# Side-chain swaps in a nanobody against a Yersiniaceae endopeptidase

The nanobody covered a helical surface of an endopeptidase from Yersiniaceae, where aliphatic and aromatic side chains lay among charged and polar ones. All structures and binding outcomes described here were computed, and none rests on an experimental measurement.

Target sequence: MIKPYLSRCVQIALLCLAGASVVGCKNAPVQKRIVPEKTAEVQAPSPEEQRKQREAERLQQCQKELDALRTINAEQYQQNKRAFDALMSGASQYAGLRTQVNSDTQDTVDALYRYKVNRLCAEVNQAVLAGLAARGEQIK

Starting nanobody: QLQLVESGGGLVQAGGSMRLSCAASGSISGYVMGWHRQAPGKQRELVAAINGGTTSYDDSVKGRFTISRDNTKNTVYLQMNSLKVEDTAVYYCARFALGRISFYYWGQGTQVTVSS

Structure prediction before any mutation:
């Protein structure tokens, strides 16, 4: 007859429950595990971090050239300054929302802003070169 | 690895003022620096951002909040005046490269609580 065996299995289950009830609280008063803050170990910059730093330096140079346009060609300065301000505003809003959109949208919008900034910086550089070249060719 | 550490949060009465600071372990020059906030049960939203001579503010904080930075100290600030109960949130500092938005870092956040 299986009933005595079933009774035996129930007894084992009860023992597991009794153990589990206490074991379920094993370290339970320590549910607030303070995850150790990562110990700051000095790391050499990864190739990716080096690439990010070079990109930041290029953008700094682009901004310096934009500032120089103020003196070289004020009209070109105003046009490019407005474009820069619009990109900054849009990029900052998107950065706050980026994790809430799917990966295809992230890829598309990331690429859009990369293109817009690269184009803007090329236009700024061209305006600086053209303005300086024109001054070097002035007679009188 | 860049680290951003916010400070200056706490409890303040409505109508009061508070200044948040965000110290970066590396250069902030040439980057967009921003403050975002997240109220309980809400999504994280932009509060203010700064890059070069350009600032951007959410409409709900214009005229009350001012973002500024000190590149020599690699620190960005948020001066918050005329605080309202709805400004209660965790405030996060962020840094990213314009045109490389996937290159961003977030701080751990600082709690701001505005009591009525």
């Amino acid at each position: 007859m299986i009933k005595p065996y079933l009774s035996r299995c129930v007894q084992i289950a009860l023992l597991c429950l009794a153990g589990a009830s206490v074991v379920g609280c094993k370290n339970a008063p320590v549910q607030k595990r303070i995850v150790p803050e990562k110990t700051a170990e000095v790391q050499a910059p990864s190739p990716e971090e080096q690439r990010k730093q070079r990109e930041a330096e290029r953008l700094q140079q682009c901004q310096k050239e934009l500032d120089a346009l103020r003196t070289i060609n004020a009209e070109q300065y105003q046009q490019n300054k407005r474009a820069f301000d619009a990109l900054m505003s849009g990029a900052s809003q998107y950065a706050g929302l980026r994790t809430q959109v799917n990966s295809d949208t992230q890829d598309t919008v990331d690429a859009l802003y990369r293109y817009k900034v690269n184009r803007l910086c090329a236009e700024v550089n061209q305006a600086v070169l053209a303005g300086l070249a024109a001054r070097g060719e002035q007679i009188k | 690895q860049l680290q951003l550490v916010e400070s200056g949060g706490g409890l303040v009465q409505a109508g009061g003022s508070m200044r948040l600071s965000c110290a970066a372990s590396g250069s902030i020059s040439g980057y967009v620096m921003g403050w975002h906030r997240q109220a309980p049960g809400k999504q994280r939203e932009l509060v203010a951002a700064i890059n070069g001579g350009t600032t951007s503010y959410d409409d709900s904080v214009k005229g009350r909040f001012t973002i500024s930075r000190d590149n020599t100290k690699n620190t960005v600030y948020l001066q918050m005046n005329s605080l309202k109960v709805e400004d209660t949130a965790v405030y996060y500092c962020a840094r990213f490269a314009l045109g490389r938005i996937s290159f961003y870092y977030w701080g751990q956040g600082t709690q701001v609580t505005v009591s009525s």

Residues are numbered sequentially along each chain, without an antibody numbering scheme. Each round altered the parent sequence, meaning the best design up to that point, and was compared with it.

## Round 1: Phe96 to His

In the binder's CDR3 loop, Phe96 rested on target Ala91, Ser92 and Ala95. According to the prediction, swapping it for His made the binder far worse at holding the target. The variant could not be placed reliably and was dropped. A polar ring probably suited this largely nonpolar patch poorly.

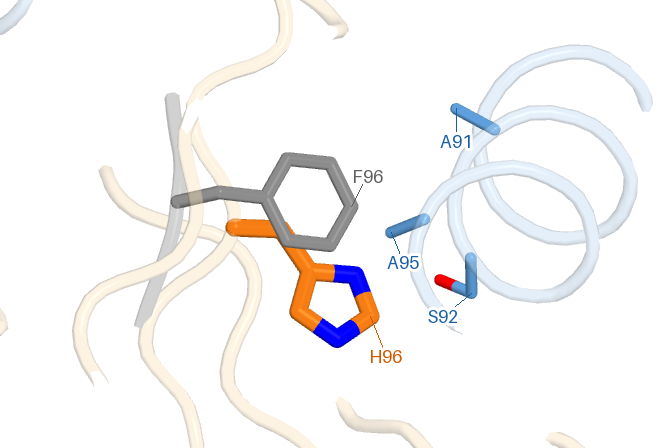
Phe96 to His, overlaid on the parent's pose, with the old side chain gray, the new one orange, and target Ala91, Ser92 and Ala95 blue. The close-ups each come from a single predicted structure, whose polar contacts are dashed; the description keeps to bonds found in a majority of the models.

## Round 2: Ser56 to Thr and Phe96 to Ile

Ser56 in CDR2 lay against target Ser89, while binder Phe96 covered the alanine patch. The double swap gave a looser predicted binder than the parent sequence and was set aside. Its position on the target was uncertain. Ile is nonpolar, so the size or flatness of Phe may also have mattered, although the two swaps were not separated.

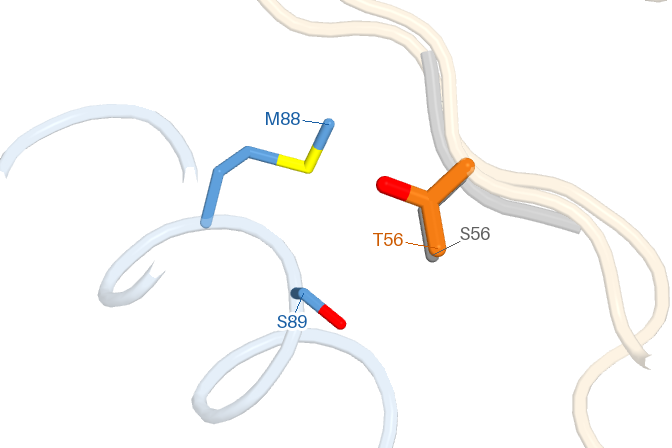
Ser56 to Thr, overlaid on the parent's pose, beside target Met88 and Ser89.

## Round 3: Ala97 to Leu

Ala97 in CDR3 had no consistent partner on the target. Given Leu here, the model expected greatly improved binding, and the variant became the parent sequence. Leu97 reached target Glu55, Ala56 and Leu59, probably filling space that a methyl group left empty. Binder Tyr31 also gained hydrogen bonds to the backbone of target Lys52 and Gln53, and binder Arg95 formed a salt bridge with target Glu49.

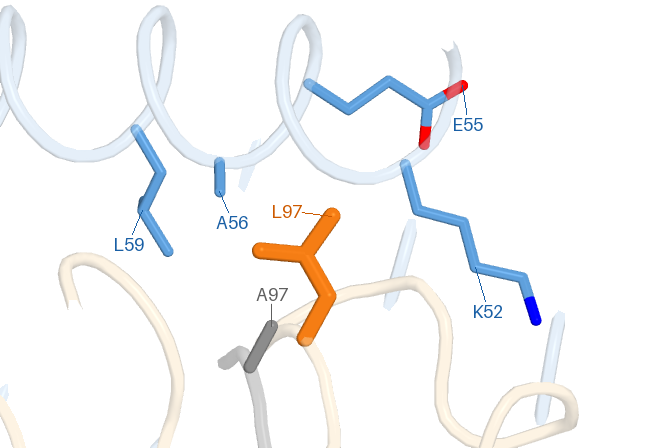
Ala97 to Leu, with target Lys52, Glu55, Ala56 and Leu59.

## Round 4: Ser56 to Val and Gly99 to Thr

Binder Ser56 touched target Ser89, and Gly99 in CDR3 grazed target Tyr113, Arg114 and Val117. The binder with both swaps was a comparable predicted hit, so the parent sequence stayed. Val56 met target Met88 and Ser89, and Thr99 met target Leu59 and Val117. The loss of hydrogen bonds from Ser29 and Tyr31 in CDR1 may have offset this added packing.

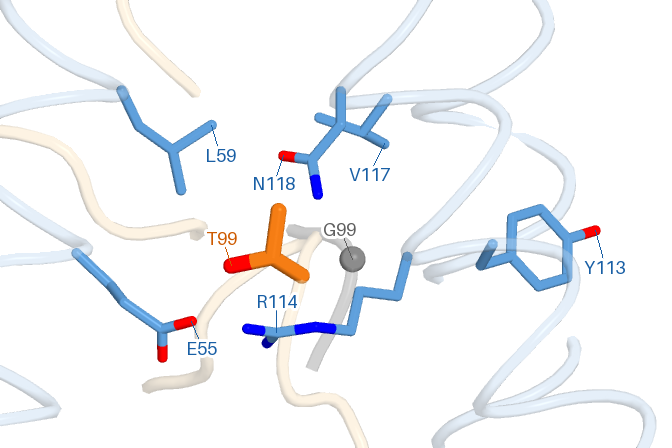
Gly99 to Thr, with target Glu55, Leu59, Arg114 and Val117.

## Round 5: Thr54 to Pro and Ser102 to Arg

Thr54 in CDR2 hydrogen-bonded to target Lys81 and Asp85 and leaned on Phe84 and Met88. Ser102 in CDR3 skimmed target Arg98 and Asp110. The swaps were predicted to weaken the binder's hold and were not kept. The binder shifted, with Pro54 touching only target Lys81 and Arg102 brushing target Arg98. Losing the hydroxyl and bringing positive charges together were both plausible costs.

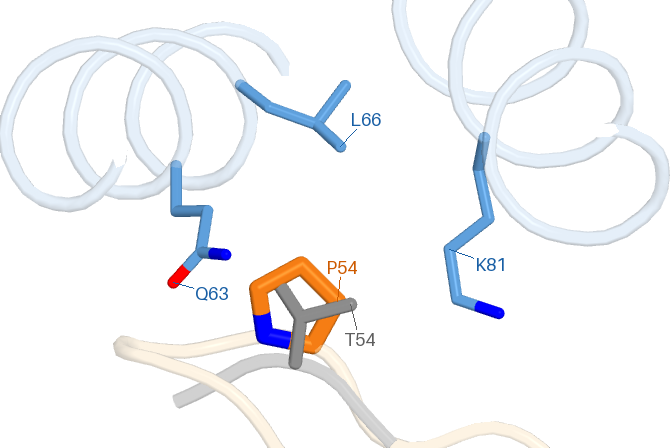
Thr54 to Pro, with the parent overlaid on the new pose, near target Gln63, Leu66 and Lys81.

## Round 6: Gly30 to Leu and Gly52 to Leu

Gly30 in CDR1 made faint contact with target Ala56, Leu59 and Gln60, as did Gly52 in CDR2 with target Gln63. The resulting binder was modelled as looser than the parent sequence, which was retained. Both leucines reached target Gln60, and Leu30 also met Ala56, but binder Ser29 and Tyr31 lost their hydrogen bonds. One or both loops may have needed glycine's backbone freedom.

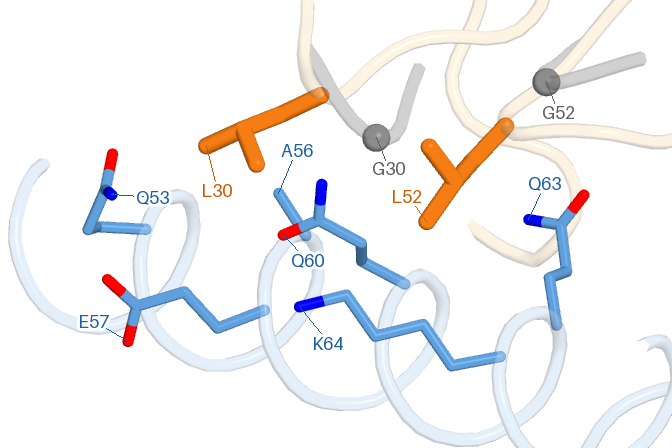
Gly30 to Leu and Gly52 to Leu, with target Ala56, Gln60 and Gln63.

## Round 7: Gly99 to Thr and Phe103 to Asp

Within CDR3, Gly99 lay just within reach of target Tyr113, Arg114 and Val117, and Phe103 rested on target Lys52. With these swaps, the model expected improved binding, and both were carried forward.

Thr99 hydrogen-bonded to target Glu55, pressed against Leu59 and Val117, and bonded through its backbone to target Arg114. Asp103 kept the contact with target Lys52 and added a salt bridge to it, while binder Arg100 paired with target Glu48. These gains apparently outweighed the lost hydrogen bonds of binder Ser29 and Tyr31. Since Thr99 had featured in the tie of round 4, the new acid may have been important, but neither swap was tested alone.

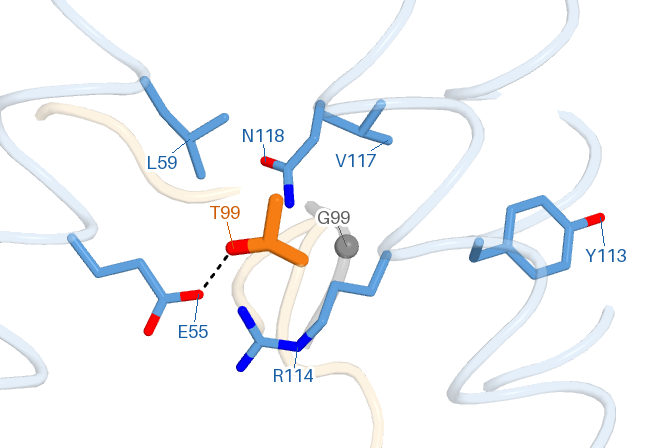
Gly99 to Thr, among target Glu55, Leu59, Arg114 and Val117.

## Round 8: Ser29 to Asp and Ser102 to Leu

Both binder serines were now peripheral, Ser29 near target Ala56 and Gln60, and Ser102 near target Arg98 and Asp110. The variant was a weaker predicted hit and was discarded. Asp29 touched target Gln60 and bonded to it through the backbone, while Leu102 remained marginal. A nonpolar side chain beside charged residues may have been unfavorable, but the contacts gave no clear explanation.

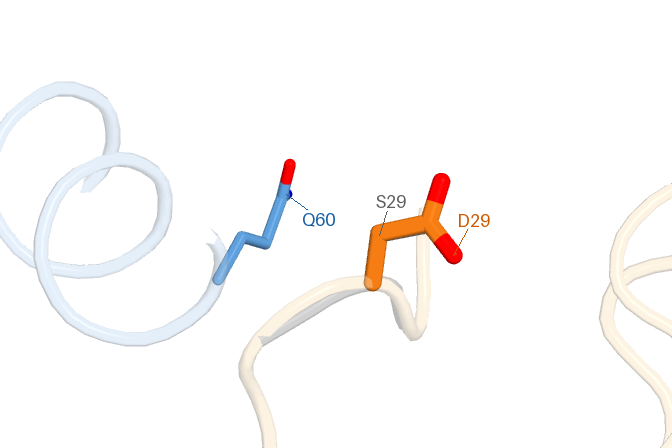
Ser29 to Asp, beside target Gln60.

## Round 9: Thr99 to Gly and Ile101 to Val

Binder Thr99 linked target Glu55, Leu59, Arg114 and Val117, and Ile101, also in CDR3, sat among target Ala91, Tyr94, Ala95 and Tyr113. In the prediction, the swaps made the binder far worse at holding the target, and the parent sequence stood. Gly99 kept only glancing contacts, and Val101 no longer reached target Ala91 or Tyr113. Shortening both side chains probably left the loop underpacked.

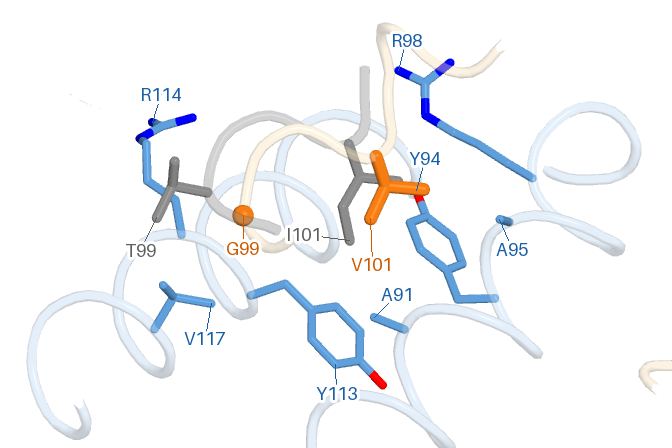
Ile101 to Val and Thr99 to Gly, with target Ala91, Tyr94, Ala95, Tyr113 and Val117.

## Round 10: Gly30 to Arg and Ile101 to Asn

Binder Gly30 skirted target Ala56, Leu59, Gln60 and Gln63, while Ile101 occupied the target's tyrosine and alanine cluster. This pair produced a much looser computed binder and was rejected. Arg30 lay on target Ala56 and Glu57, but binder Tyr31 left Ala56, and Asn101 retained only target Tyr94. A polar amide was probably a poor match for the cluster, though disturbance of CDR1 could have contributed.

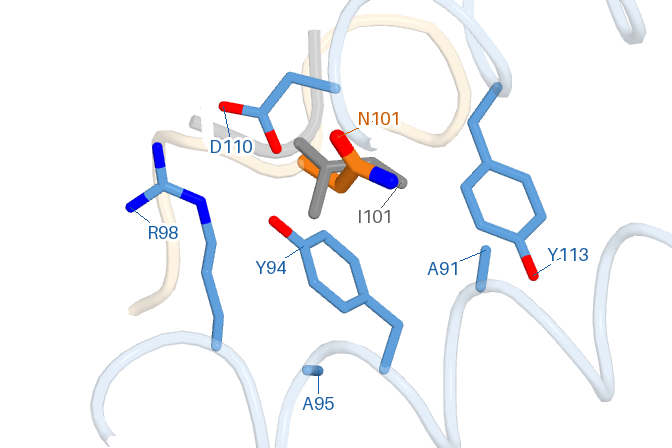
Ile101 to Asn, with target Ala91, Tyr94, Ala95 and Tyr113.

## Round 11: Thr54 to Ser

Binder Thr54 bonded to target Lys81 and Asp85 and touched Phe84 and Met88. Given Ser, the model expected essentially unaltered binding, and Thr was retained. Ser54 preserved the hydrogen bond to target Asp85 and the contact with Phe84, suggesting that the hydroxyl mattered more than the methyl group.

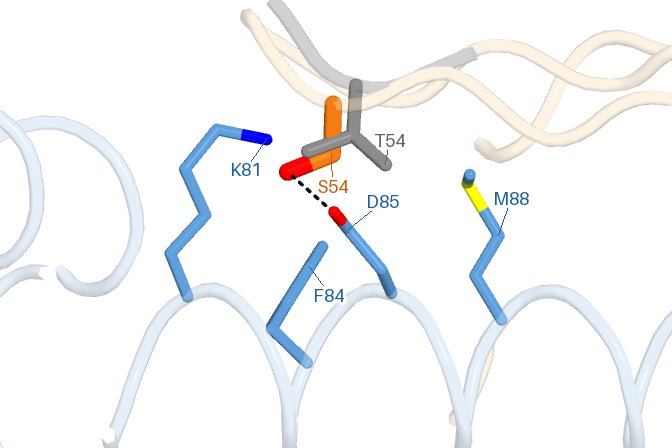
Thr54 to Ser, with target Lys81, Phe84, Asp85 and Met88.

## Round 12: Gly53 to Ser

Gly53 in CDR2 made no lasting contact with the target. The binder with Ser was predicted to be a comparable hit and did not replace the parent sequence. Ser53 only brushed target Asp67, and binder Gly52 lost a backbone hydrogen bond to target Gln63, which apparently left no net gain.

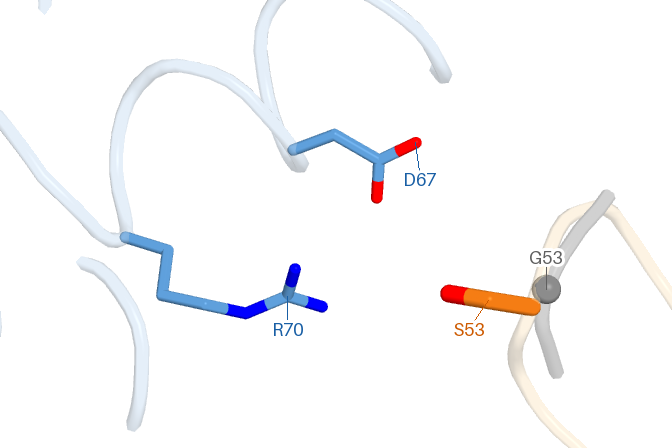
Gly53 to Ser, near target Asp67 and Arg70.

## Round 13: Ser56 to Val

Binder Ser56 now lay against target Met88 and Ser89. According to the prediction, Val left the binder no better or worse at holding the target, so Ser stayed. Val56 touched the same residues, implying that a small side chain could serve here with or without a hydroxyl.

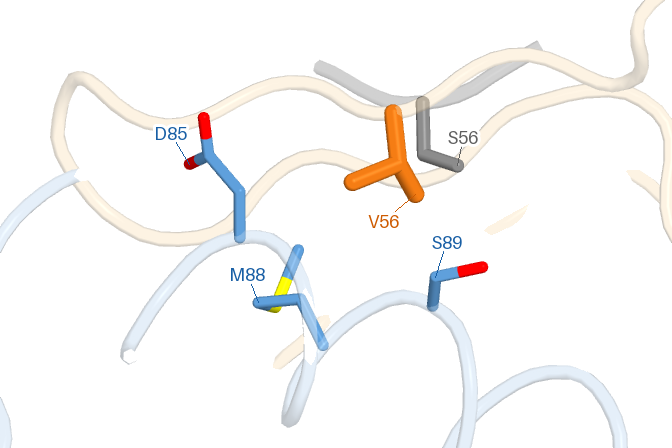
Ser56 to Val, with target Asp85, Met88 and Ser89.

## Round 14: Thr54 to Val and Ser102 to Asp

Binder Thr54 hydrogen-bonded to target Lys81 and Asp85, and binder Ser102 bordered target Arg98 and Asp110. The resulting binder was predicted to be looser and was not kept. Val54 fitted against target Leu66, Phe84 and Met88 without those hydrogen bonds, and Asp102 sat close to target Asp110. The missing hydroxyl, repulsion between the acids, or both could account for the decline.

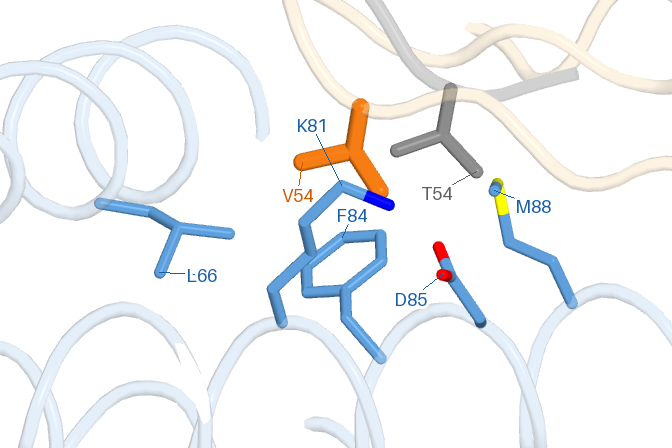
Thr54 to Val, with target Leu66, Lys81, Phe84, Asp85 and Met88.

## Round 15: Gly30 to Asn and Ile101 to Tyr

Binder Gly30 lightly touched the target around Ala56 and Gln60, and binder Ile101 contacted target Ala91, Tyr94, Ala95 and Tyr113. Given both swaps, the model expected greatly diminished binding, and neither was adopted. Tyr101 left target Ala95 but reached Arg98 and Asp110, while Asn30 met target Ala56. Binder Tyr31 and Val32 lost packing, and framework Gln43 lost its hydrogen bond to target Gln100. Either swap may have unsettled these other contacts.

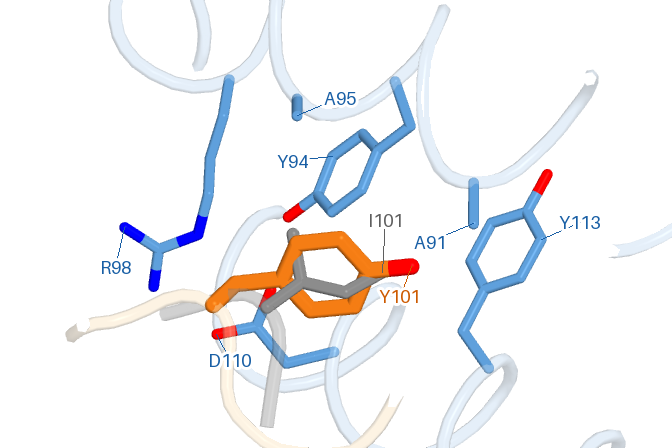
Ile101 to Tyr, with target Ala91, Tyr94, Ala95, Arg98, Asp110 and Tyr113.

## Round 16: Gly53 to Ser and Tyr104 to Val

Binder Gly53 lacked a regular partner, and Tyr104 in CDR3 leaned on target Arg98. The binder with both swaps was a stronger predicted hit and became the parent sequence. Ser53 hydrogen-bonded to target Asp67, Val104 made no stable target contact, and binder Thr99 gained packing against target Arg114. Because Ser53 alone had been neutral, the gain seemed to require Val104, by itself or in combination. Removing the ring may have let the loops settle differently.

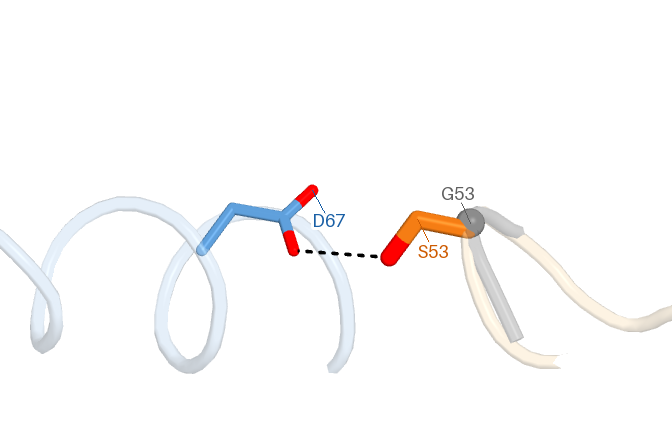
Gly53 to Ser, beside target Asp67.

## Round 17: Ile101 to Tyr and Ser102 to Gln

Binder Ile101 still occupied the target's tyrosine and alanine cluster, with Ser102 at the fringe of target Arg98 and Asp110. The variant was computed to bind about as tightly as the parent sequence, which was kept. Tyr101 contacted target Ala91, Tyr94, Asp110 and Tyr113 and bonded through its backbone to target Arg98, while Gln102 stayed peripheral. Tyr could thus be accommodated, so the loss in round 15 may have reflected Asn30 or the different parent.

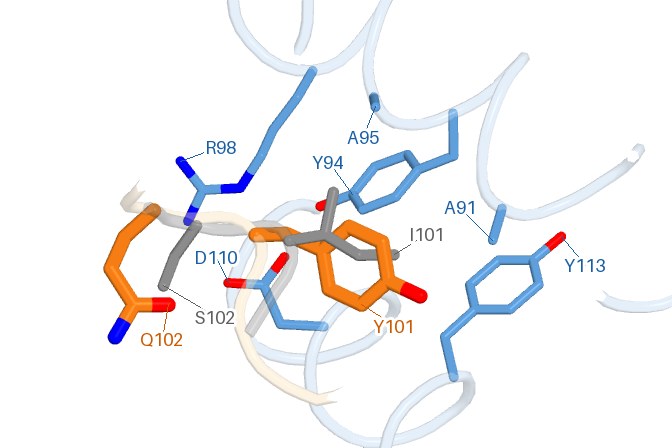
Ile101 to Tyr and Ser102 to Gln, with target Tyr94, Arg98, Asp110 and Tyr113.

## The design with Ser53, Leu97, Thr99, Asp103 and Val104

The best design came from round 16 and was predicted to bind far better than the start. It carried Gly53 to Ser, Ala97 to Leu, Gly99 to Thr, Phe103 to Asp and Tyr104 to Val, and its interface was modelled with confidence.

Final nanobody: QLQLVESGGGLVQAGGSMRLSCAASGSISGYVMGWHRQAPGKQRELVAAINGSTTSYDDSVKGRFTISRDNTKNTVYLQMNSLKVEDTAVYYCARFLLTRISDVYWGQGTQVTVSS

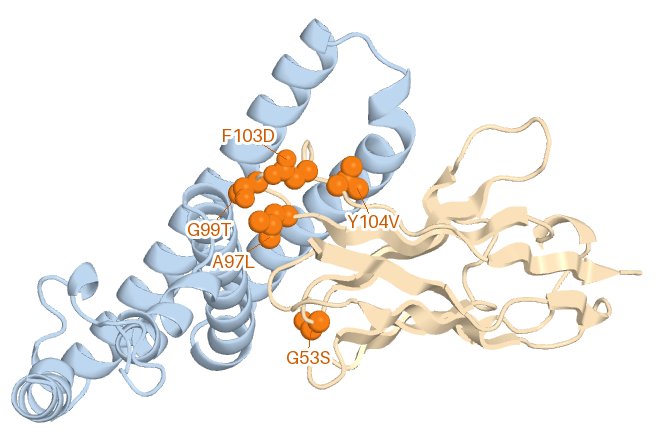
The final complex, with the target pale blue, the binder pale orange, and side chains that differ from the start as orange spheres.

## What this target wants from a binder

The predictions favored a nonpolar core in CDR3: Phe96 over target Ala91 and Ala95, Leu97 against target Ala56 and Leu59, and a large side chain at 101 beside target Tyr94 and Tyr113. Ile served there, as did Tyr in one setting. Binder Leu98, never varied, covered target Phe84 and Val117.

Around this core, they favored matched polar groups: Thr or Ser at 54 facing target Asp85, Thr99 together with an Asp103 facing target Lys52, and Val104 together with a Ser53 facing target Asp67. Binder position 56 accepted Ser or Val.

The predictions argued most directly against replacing Phe96. They also disfavored Val or Asn at 101, replacing Gly30 or Gly52, Asp at 29, removing the hydroxyl at 54, and Arg, Asp or Leu at 102, although each of these cautions rests on paired swaps.